Student: How does a binder grip a site where greasy side chains lie among so many charges? The target is a MerR family transcriptional regulator from Desulfovibrionaceae: MTPDITSARNLPSRSKLYSRRQLLEITGVGEVRLTEILELGWIDPIMAGNDEPLFLVRDVYRIGKLQRIATDFDVCLTGASIIVDLLDRIETLEKRVEELRRLL

The starting nanobody, numbered sequentially along its chain, is: QVQLQESGGGLVQAGGSLRLSCAASGRISDSYSLGWFRQAPGKEREFVAAILIFANATNYADSVKGRFTISRDNAKNTVYLQMNSLKPEDTAVYYCAAEDYLDDSGEPQYWGQGTQVTVSS

Co-folded model of the target and the binder:
Amino acid sequence: MTPDITSARNLPSRSKLYSRRQLLEITGVGEVRLTEILELGWIDPIMAGNDEPLFLVRDVYRIGKLQRIATDFDVCLTGASIIVDLLDRIETLEKRVEELRRLL
Amino acid sequence: QVQLQESGGGLVQAGGSLRLSCAASGRISDSYSLGWFRQAPGKEREFVAAILIFANATNYADSVKGRFTISRDNAKNTVYLQMNSLKPEDTAVYYCAAEDYLDDSGEPQYWGQGTQVTVSS
Repeated sequence: MTPDITSARNLPSRSKLYSRRQLLEITGVGEVRLTEILELGWIDPIMAGNDEPLFLVRDVYRIGKLQRIATDFDVCLTGASIIVDLLDRIETLEKRVEELRRLL
Repeated sequence: QVQLQESGGGLVQAGGSLRLSCAASGRISDSYSLGWFRQAPGKEREFVAAILIFANATNYADSVKGRFTISRDNAKNTVYLQMNSLKPEDTAVYYCAAEDYLDDSGEPQYWGQGTQVTVSS
């Protein structure tokens, strides 16, 4: 099947997709801040058939982390995005190390 | 890894209530979303409710908003779904699910075996 990726009805049905409103409510980020974050090109939302952005849970989590880091450490959004990426990389590597240790 | 076990399903009359439990074993970090999906016969599995752990934020499908409440007990590593004002349309197998956003699969990676909820008219 070749789904129409511009339509929300063709998106994977198993994962919850989050609307812009849901994302703002969950993360506490404001409309202006969300626009600034999206302008970074760091998040790639899924565009619904009516051009409404939809977000995967990873987008919600990453934006929430970015907002907290930018606020708590008074760093610019670009800096916060790098810190989030590094933190996620560390956790991923720690999980891989644990997996490899189980194979030994 | 994470293992999930549901309990609390059963038969209930319309207008009644049930509380589902999901016991999670294994390490649950802040990167996880824990939640509930349901599947009625002949239909696709659909989202019901979730808790995003990092923000302790809840989210609900429109069809259950105001009737269902999701909560988590960190000490017991258990997620609950309180289902009130049940309707025959809520009849389904309910699945506990966990999604680690670091795995980037677009689907929850861990699922329970499911618990049947049947709402009689």

Tutor: It has to cover the nonpolar surface while accommodating the charges. These structures and outcomes are computed, and real binding may differ.

Student: Binder L52 in CDR2 rests on target Y18, I26, V57, V60 and Y61; Y101 in CDR3 hydrogen-bonds to target K65 and D88. If I introduce L52R/Y101F, does binding go down?

Tutor: Yes, predicted binding drops sharply, with no reliable pose. Burying a charge or losing a hydroxyl could be responsible.

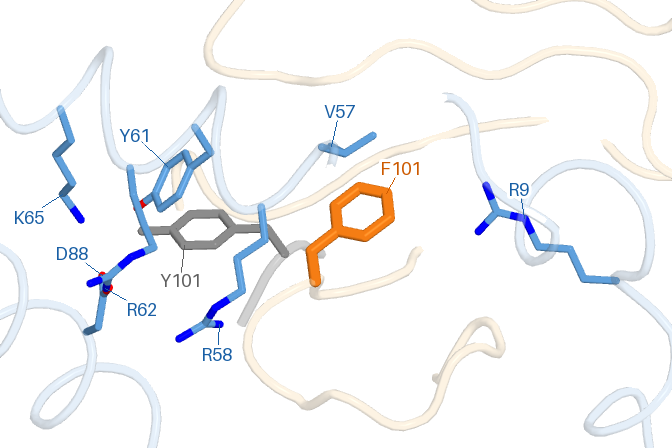
Y101F near target Y61, K65 and D88, with the old side chain gray, the new orange and target residues blue. Throughout, dashed lines are the polar contacts of just the one model drawn; the text goes by what most predictions agree on, which may be fewer bonds.

Student: F54 in CDR2 touches target Y61 and G64. Should I prioritize F54Y?

Tutor: Yes, predicted binding rises, making this the baseline. Tyrosine keeps target Y61 and reaches K65 and R68, whose polar ends probably suit its hydroxyl.

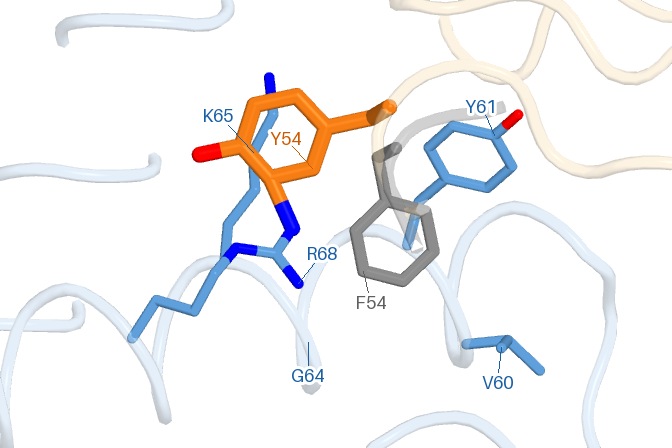
F54Y beside target Y61, K65 and R68.

Student: E107 in CDR3 makes a backbone hydrogen bond to target S15. How does E107D change binding?

Tutor: It erodes predicted binding. D107 finds no stable partner, and other bonds to target S13 and S15 vanish. Shortening the side chain may unsettle this region here.

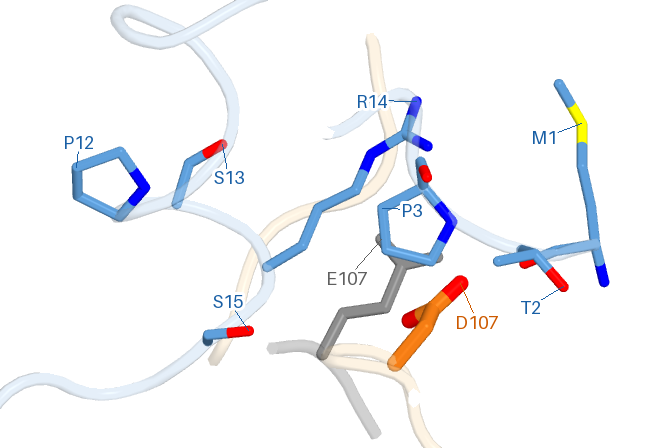
E107D near target S13, R14 and S15.

Student: A57 in CDR2 lies against target I26. Does A57P gain or lose affinity?

Tutor: It loses much of its predicted affinity, and the pose becomes uncertain. Proline's constrained backbone may distort the loop.

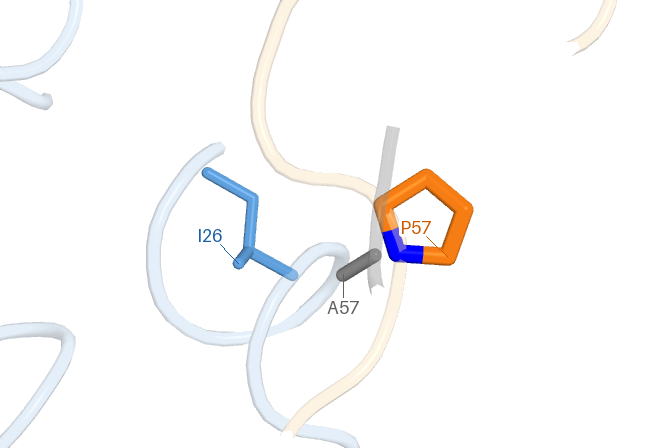
A57P beside target I26.

Student: D104 in CDR3 forms a salt bridge with target R58. Could D104W boost binding?

Tutor: No, it is predicted to weaken binding greatly, and no convincing complex emerges. Tryptophan removes the charge, and its double ring may be too bulky.

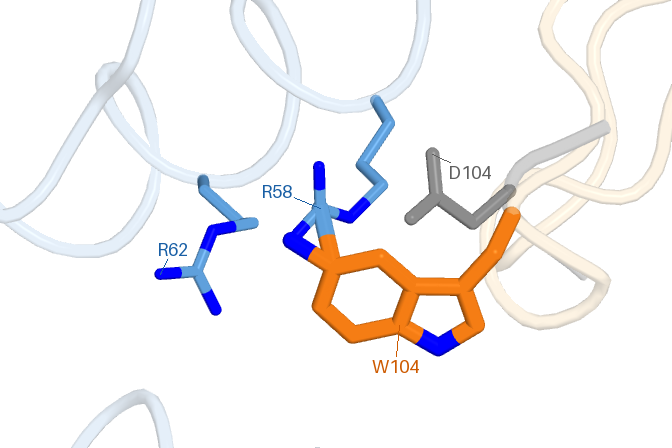
D104W near target R58 and R62.

Student: A55 in CDR2 has no lasting contact, while E107 bonds to target S15. Is A55F/E107D better, worse or the same?

Tutor: Better in the prediction, and both substitutions enter the baseline. F55 covers target I26, T27, V60, Y61 and G64; D107 meets R14 and the S15 backbone. Since E107D alone hurt, the ring's nonpolar packing probably drives the gain.

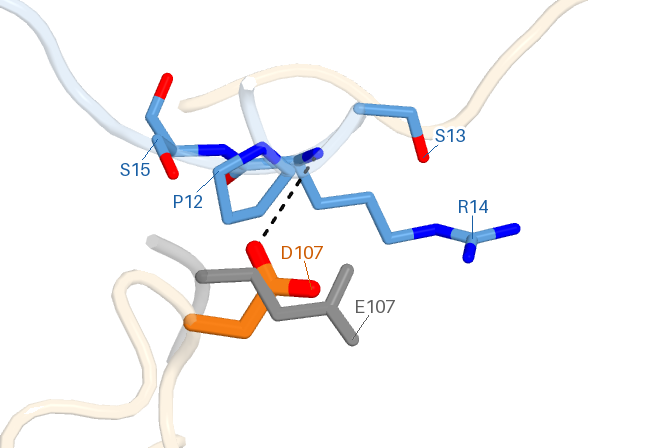
E107D near target R14 and S15.

Student: F55 covers that patch, and D100 in CDR3 pairs with target K95. With F55N/D100E, does binding go down?

Tutor: Yes, predicted binding falls steeply. N55 trades the ring's packing for a hydrogen bond to the target's I26 backbone, probably a poor exchange. E100 keeps the salt bridge.

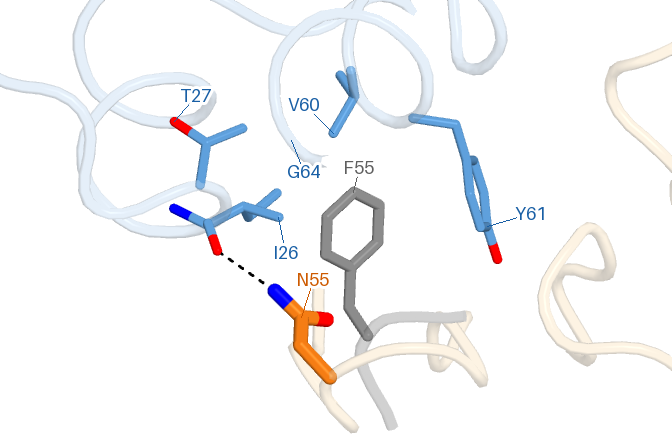
F55N near target I26, V60 and Y61.

Student: Should I prioritize D100E alone, lengthening the partner of target K95?

Tutor: There is no particular reason to; predicted binding is about unchanged, so D100 stays. Glutamate retains the bridge, though it nears target E91's like charge. This points to F55N as the cause of the previous loss.

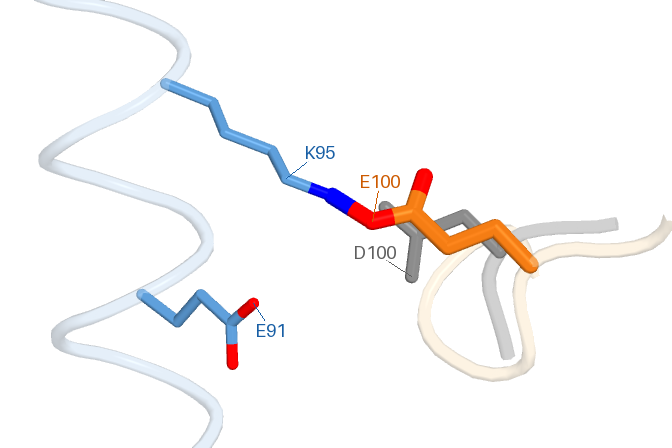
D100E with target E91 and K95.

Student: L52 now touches target I26, V57 and Y61. What does L52R do by itself?

Tutor: It severely weakens predicted binding, leaving no dependable pose. This hydrophobic patch probably cannot accommodate a long, charged side chain.

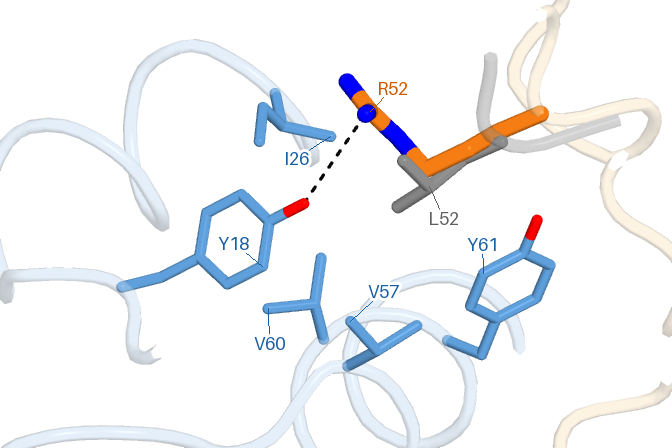
L52R among target I26, V57 and Y61.

Student: Y54 contacts target Y61, K65 and R68, and D104 pairs with R58. Does Y54H/D104L gain or lose affinity?

Tutor: It loses predicted affinity. H54 retains only target Y61, and L104 merely grazes R58. Either loss could matter.

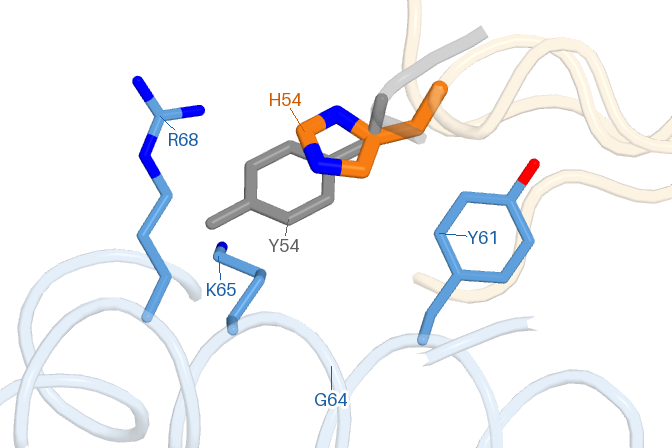
Y54H near target Y61, K65 and R68.

Student: Y101 packs against target R58, Y61 and D88 and bonds to K65 and D88; D104 still bridges to R58. Could Y101S/D104Y boost binding?

Tutor: Yes, it is predicted to, and both substitutions join the baseline. S101 touches only target Y61, while Y104 lies against R58. In CDR1, D30 gains a hydrogen bond to target Y61 and S31 one to K95. The smaller residue may let the loops settle differently, but neither substitution can be credited alone.

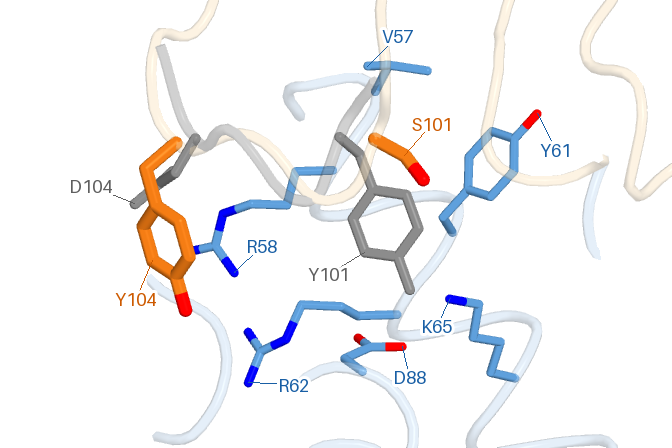
Y101S/D104Y near target R58, Y61 and D88.

Student: Given S31's bond to target K95 and Y104's contact with R58, is S31M/Y104Q better, worse or the same?

Tutor: Far worse, by prediction. M31 has no consistent contact, and D30's bond disappears. Q104 still touches target R58, though perhaps less effectively than a flat ring.

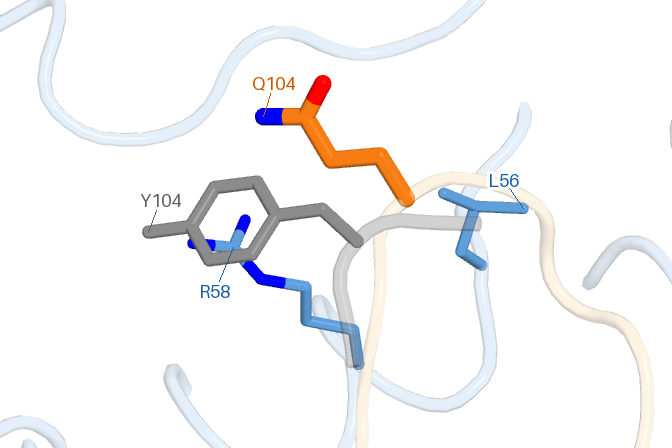
Y104Q beside target L56 and R58.

Student: R27 in CDR1 sits near target R102, a like charge, and Y54 now hydrogen-bonds to target R68. Does R27Q/Y54R lower binding?

Tutor: Yes, predicted binding drops heavily, and the nanobody shifts. Q27 makes no stable contact. R54 brings positive charge beside target K65 and R68, and that repulsion may outweigh any relief at position 27.

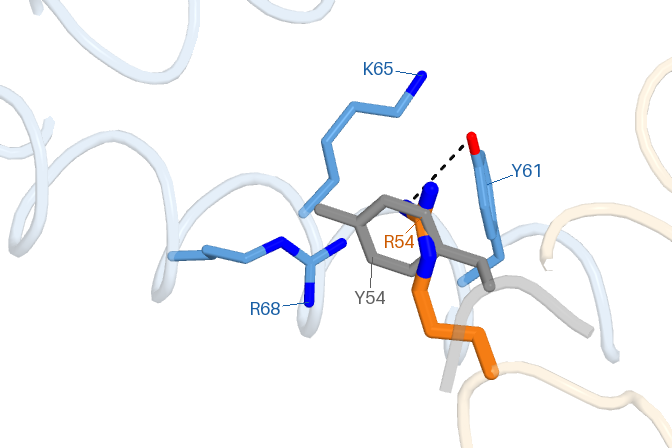
Y54R near target Y61, K65 and R68.

Student: D30 makes a backbone hydrogen bond with target Y61, and D100 pairs with K95. Should I prioritize D30G/D100P?

Tutor: No, predicted binding falls a long way. G30 preserves its bond, but target K95 loses both D100 and S31. Proline is the likelier cause, although glycine could also loosen CDR1.

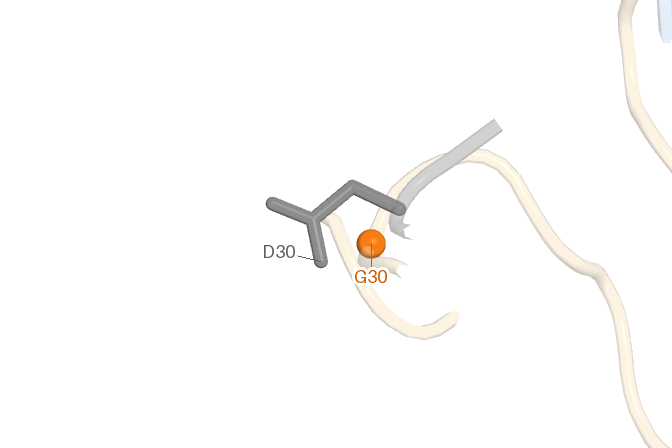
D30G, with no target residue close enough to be drawn.

Student: R27 neighbors target R102, while S33 in CDR1 only brushes target Y18, V57 and Y61. How does R27K/S33N affect binding?

Tutor: It reduces predicted binding. K27 has no steady partner; N33 bonds to target Y18 and touches V57. However, D30 loses target Y61 and A57 loses I26, so the larger residue at 33 may displace other contacts.

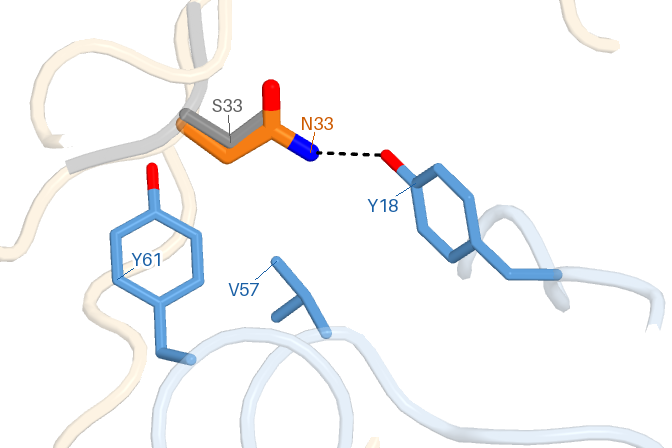
S33N near target Y18, V57 and Y61.

Student: F55 spans target I26, T27, V60, Y61 and G64. Does F55T gain or lose affinity?

Tutor: Predicted affinity suffers a large loss, with no trustworthy pose. Like asparagine, threonine seems too small and polar to cover this patch.

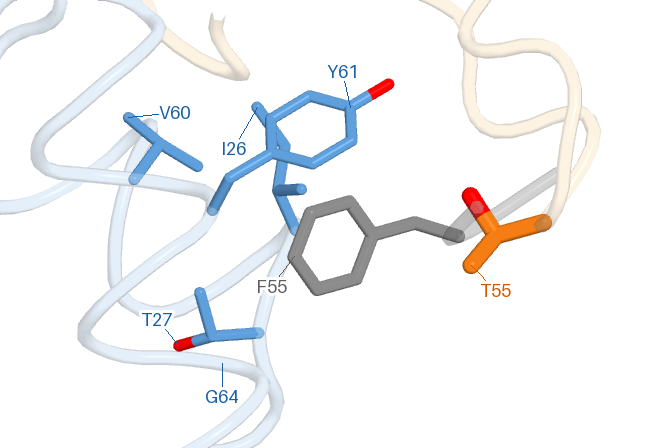
F55T laid onto the earlier design's pose, near target I26, V60 and Y61.

Student: L102 in CDR3 leans on target D88 and E91. Could L102K boost binding?

Tutor: No, binding is expected to weaken. Lysine forms a salt bridge with target E91 but also approaches K95, and the D30 and S31 bonds disappear. Repulsion and those losses may outweigh the new pair.

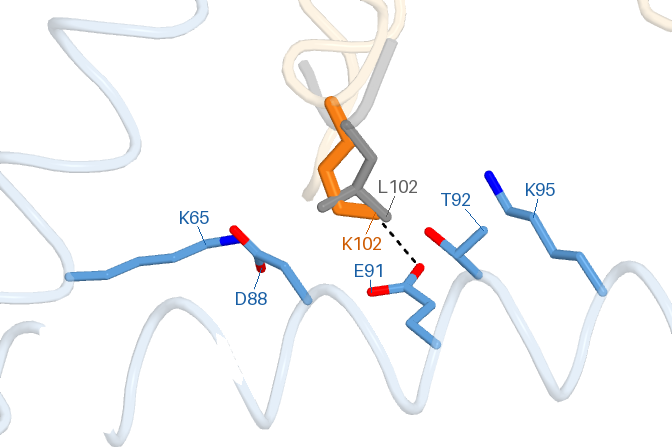
L102K among target D88, E91 and K95.

Student: S33 lightly touches target Y18, V57 and Y61. Is S33Y better, worse or the same?

Tutor: Much worse in the prediction. Y33 packs against target V57, but the pose moves and the D30 and S31 bonds break. There is probably too little room for a ring.

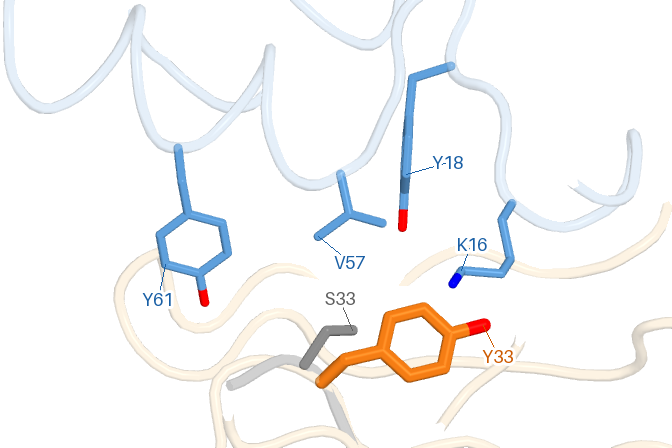
S33Y near target Y18, V57 and Y61.

Student: Which design comes out best overall?

Tutor: The one carrying F54Y/A55F/Y101S/D104Y/E107D, predicted to bind far better than the start, with a confidently modelled interface: QVQLQESGGGLVQAGGSLRLSCAASGRISDSYSLGWFRQAPGKEREFVAAILIYFNATNYADSVKGRFTISRDNAKNTVYLQMNSLKPEDTAVYYCAAEDSLDYSGDPQYWGQGTQVTVSS

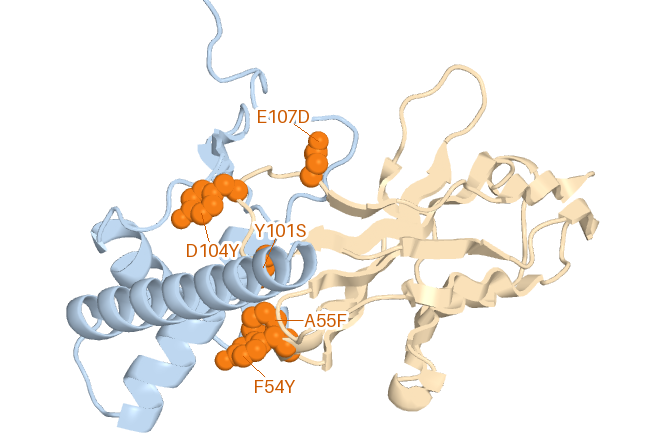
The final complex, with the target pale blue, the binder pale orange and side chains changed from the start as orange spheres.

Student: So what does this target want from a binder?

Tutor: The predictions favor hydrophobic CDR2 coverage around target I26, V57, V60 and Y61, with leucine at binder position 52 and phenylalanine at 55. Tyrosine at 54 suits the edge formed by target K65 and R68. In CDR3, they favor either acid at 100 for target K95, leucine at 102, and serine at 101 together with tyrosine at 104 against target R58. In CDR1, the preferred design keeps the hydrogen bonds from D30 and S31 and a small residue at 33.

They disfavor arginine at 52, small polar residues at 55, proline at 57, lysine at 102 and tryptophan at 104, and probably arginine at 54 and proline at 100. A new hydrogen bond or salt bridge seems a poor bargain when it costs existing contacts.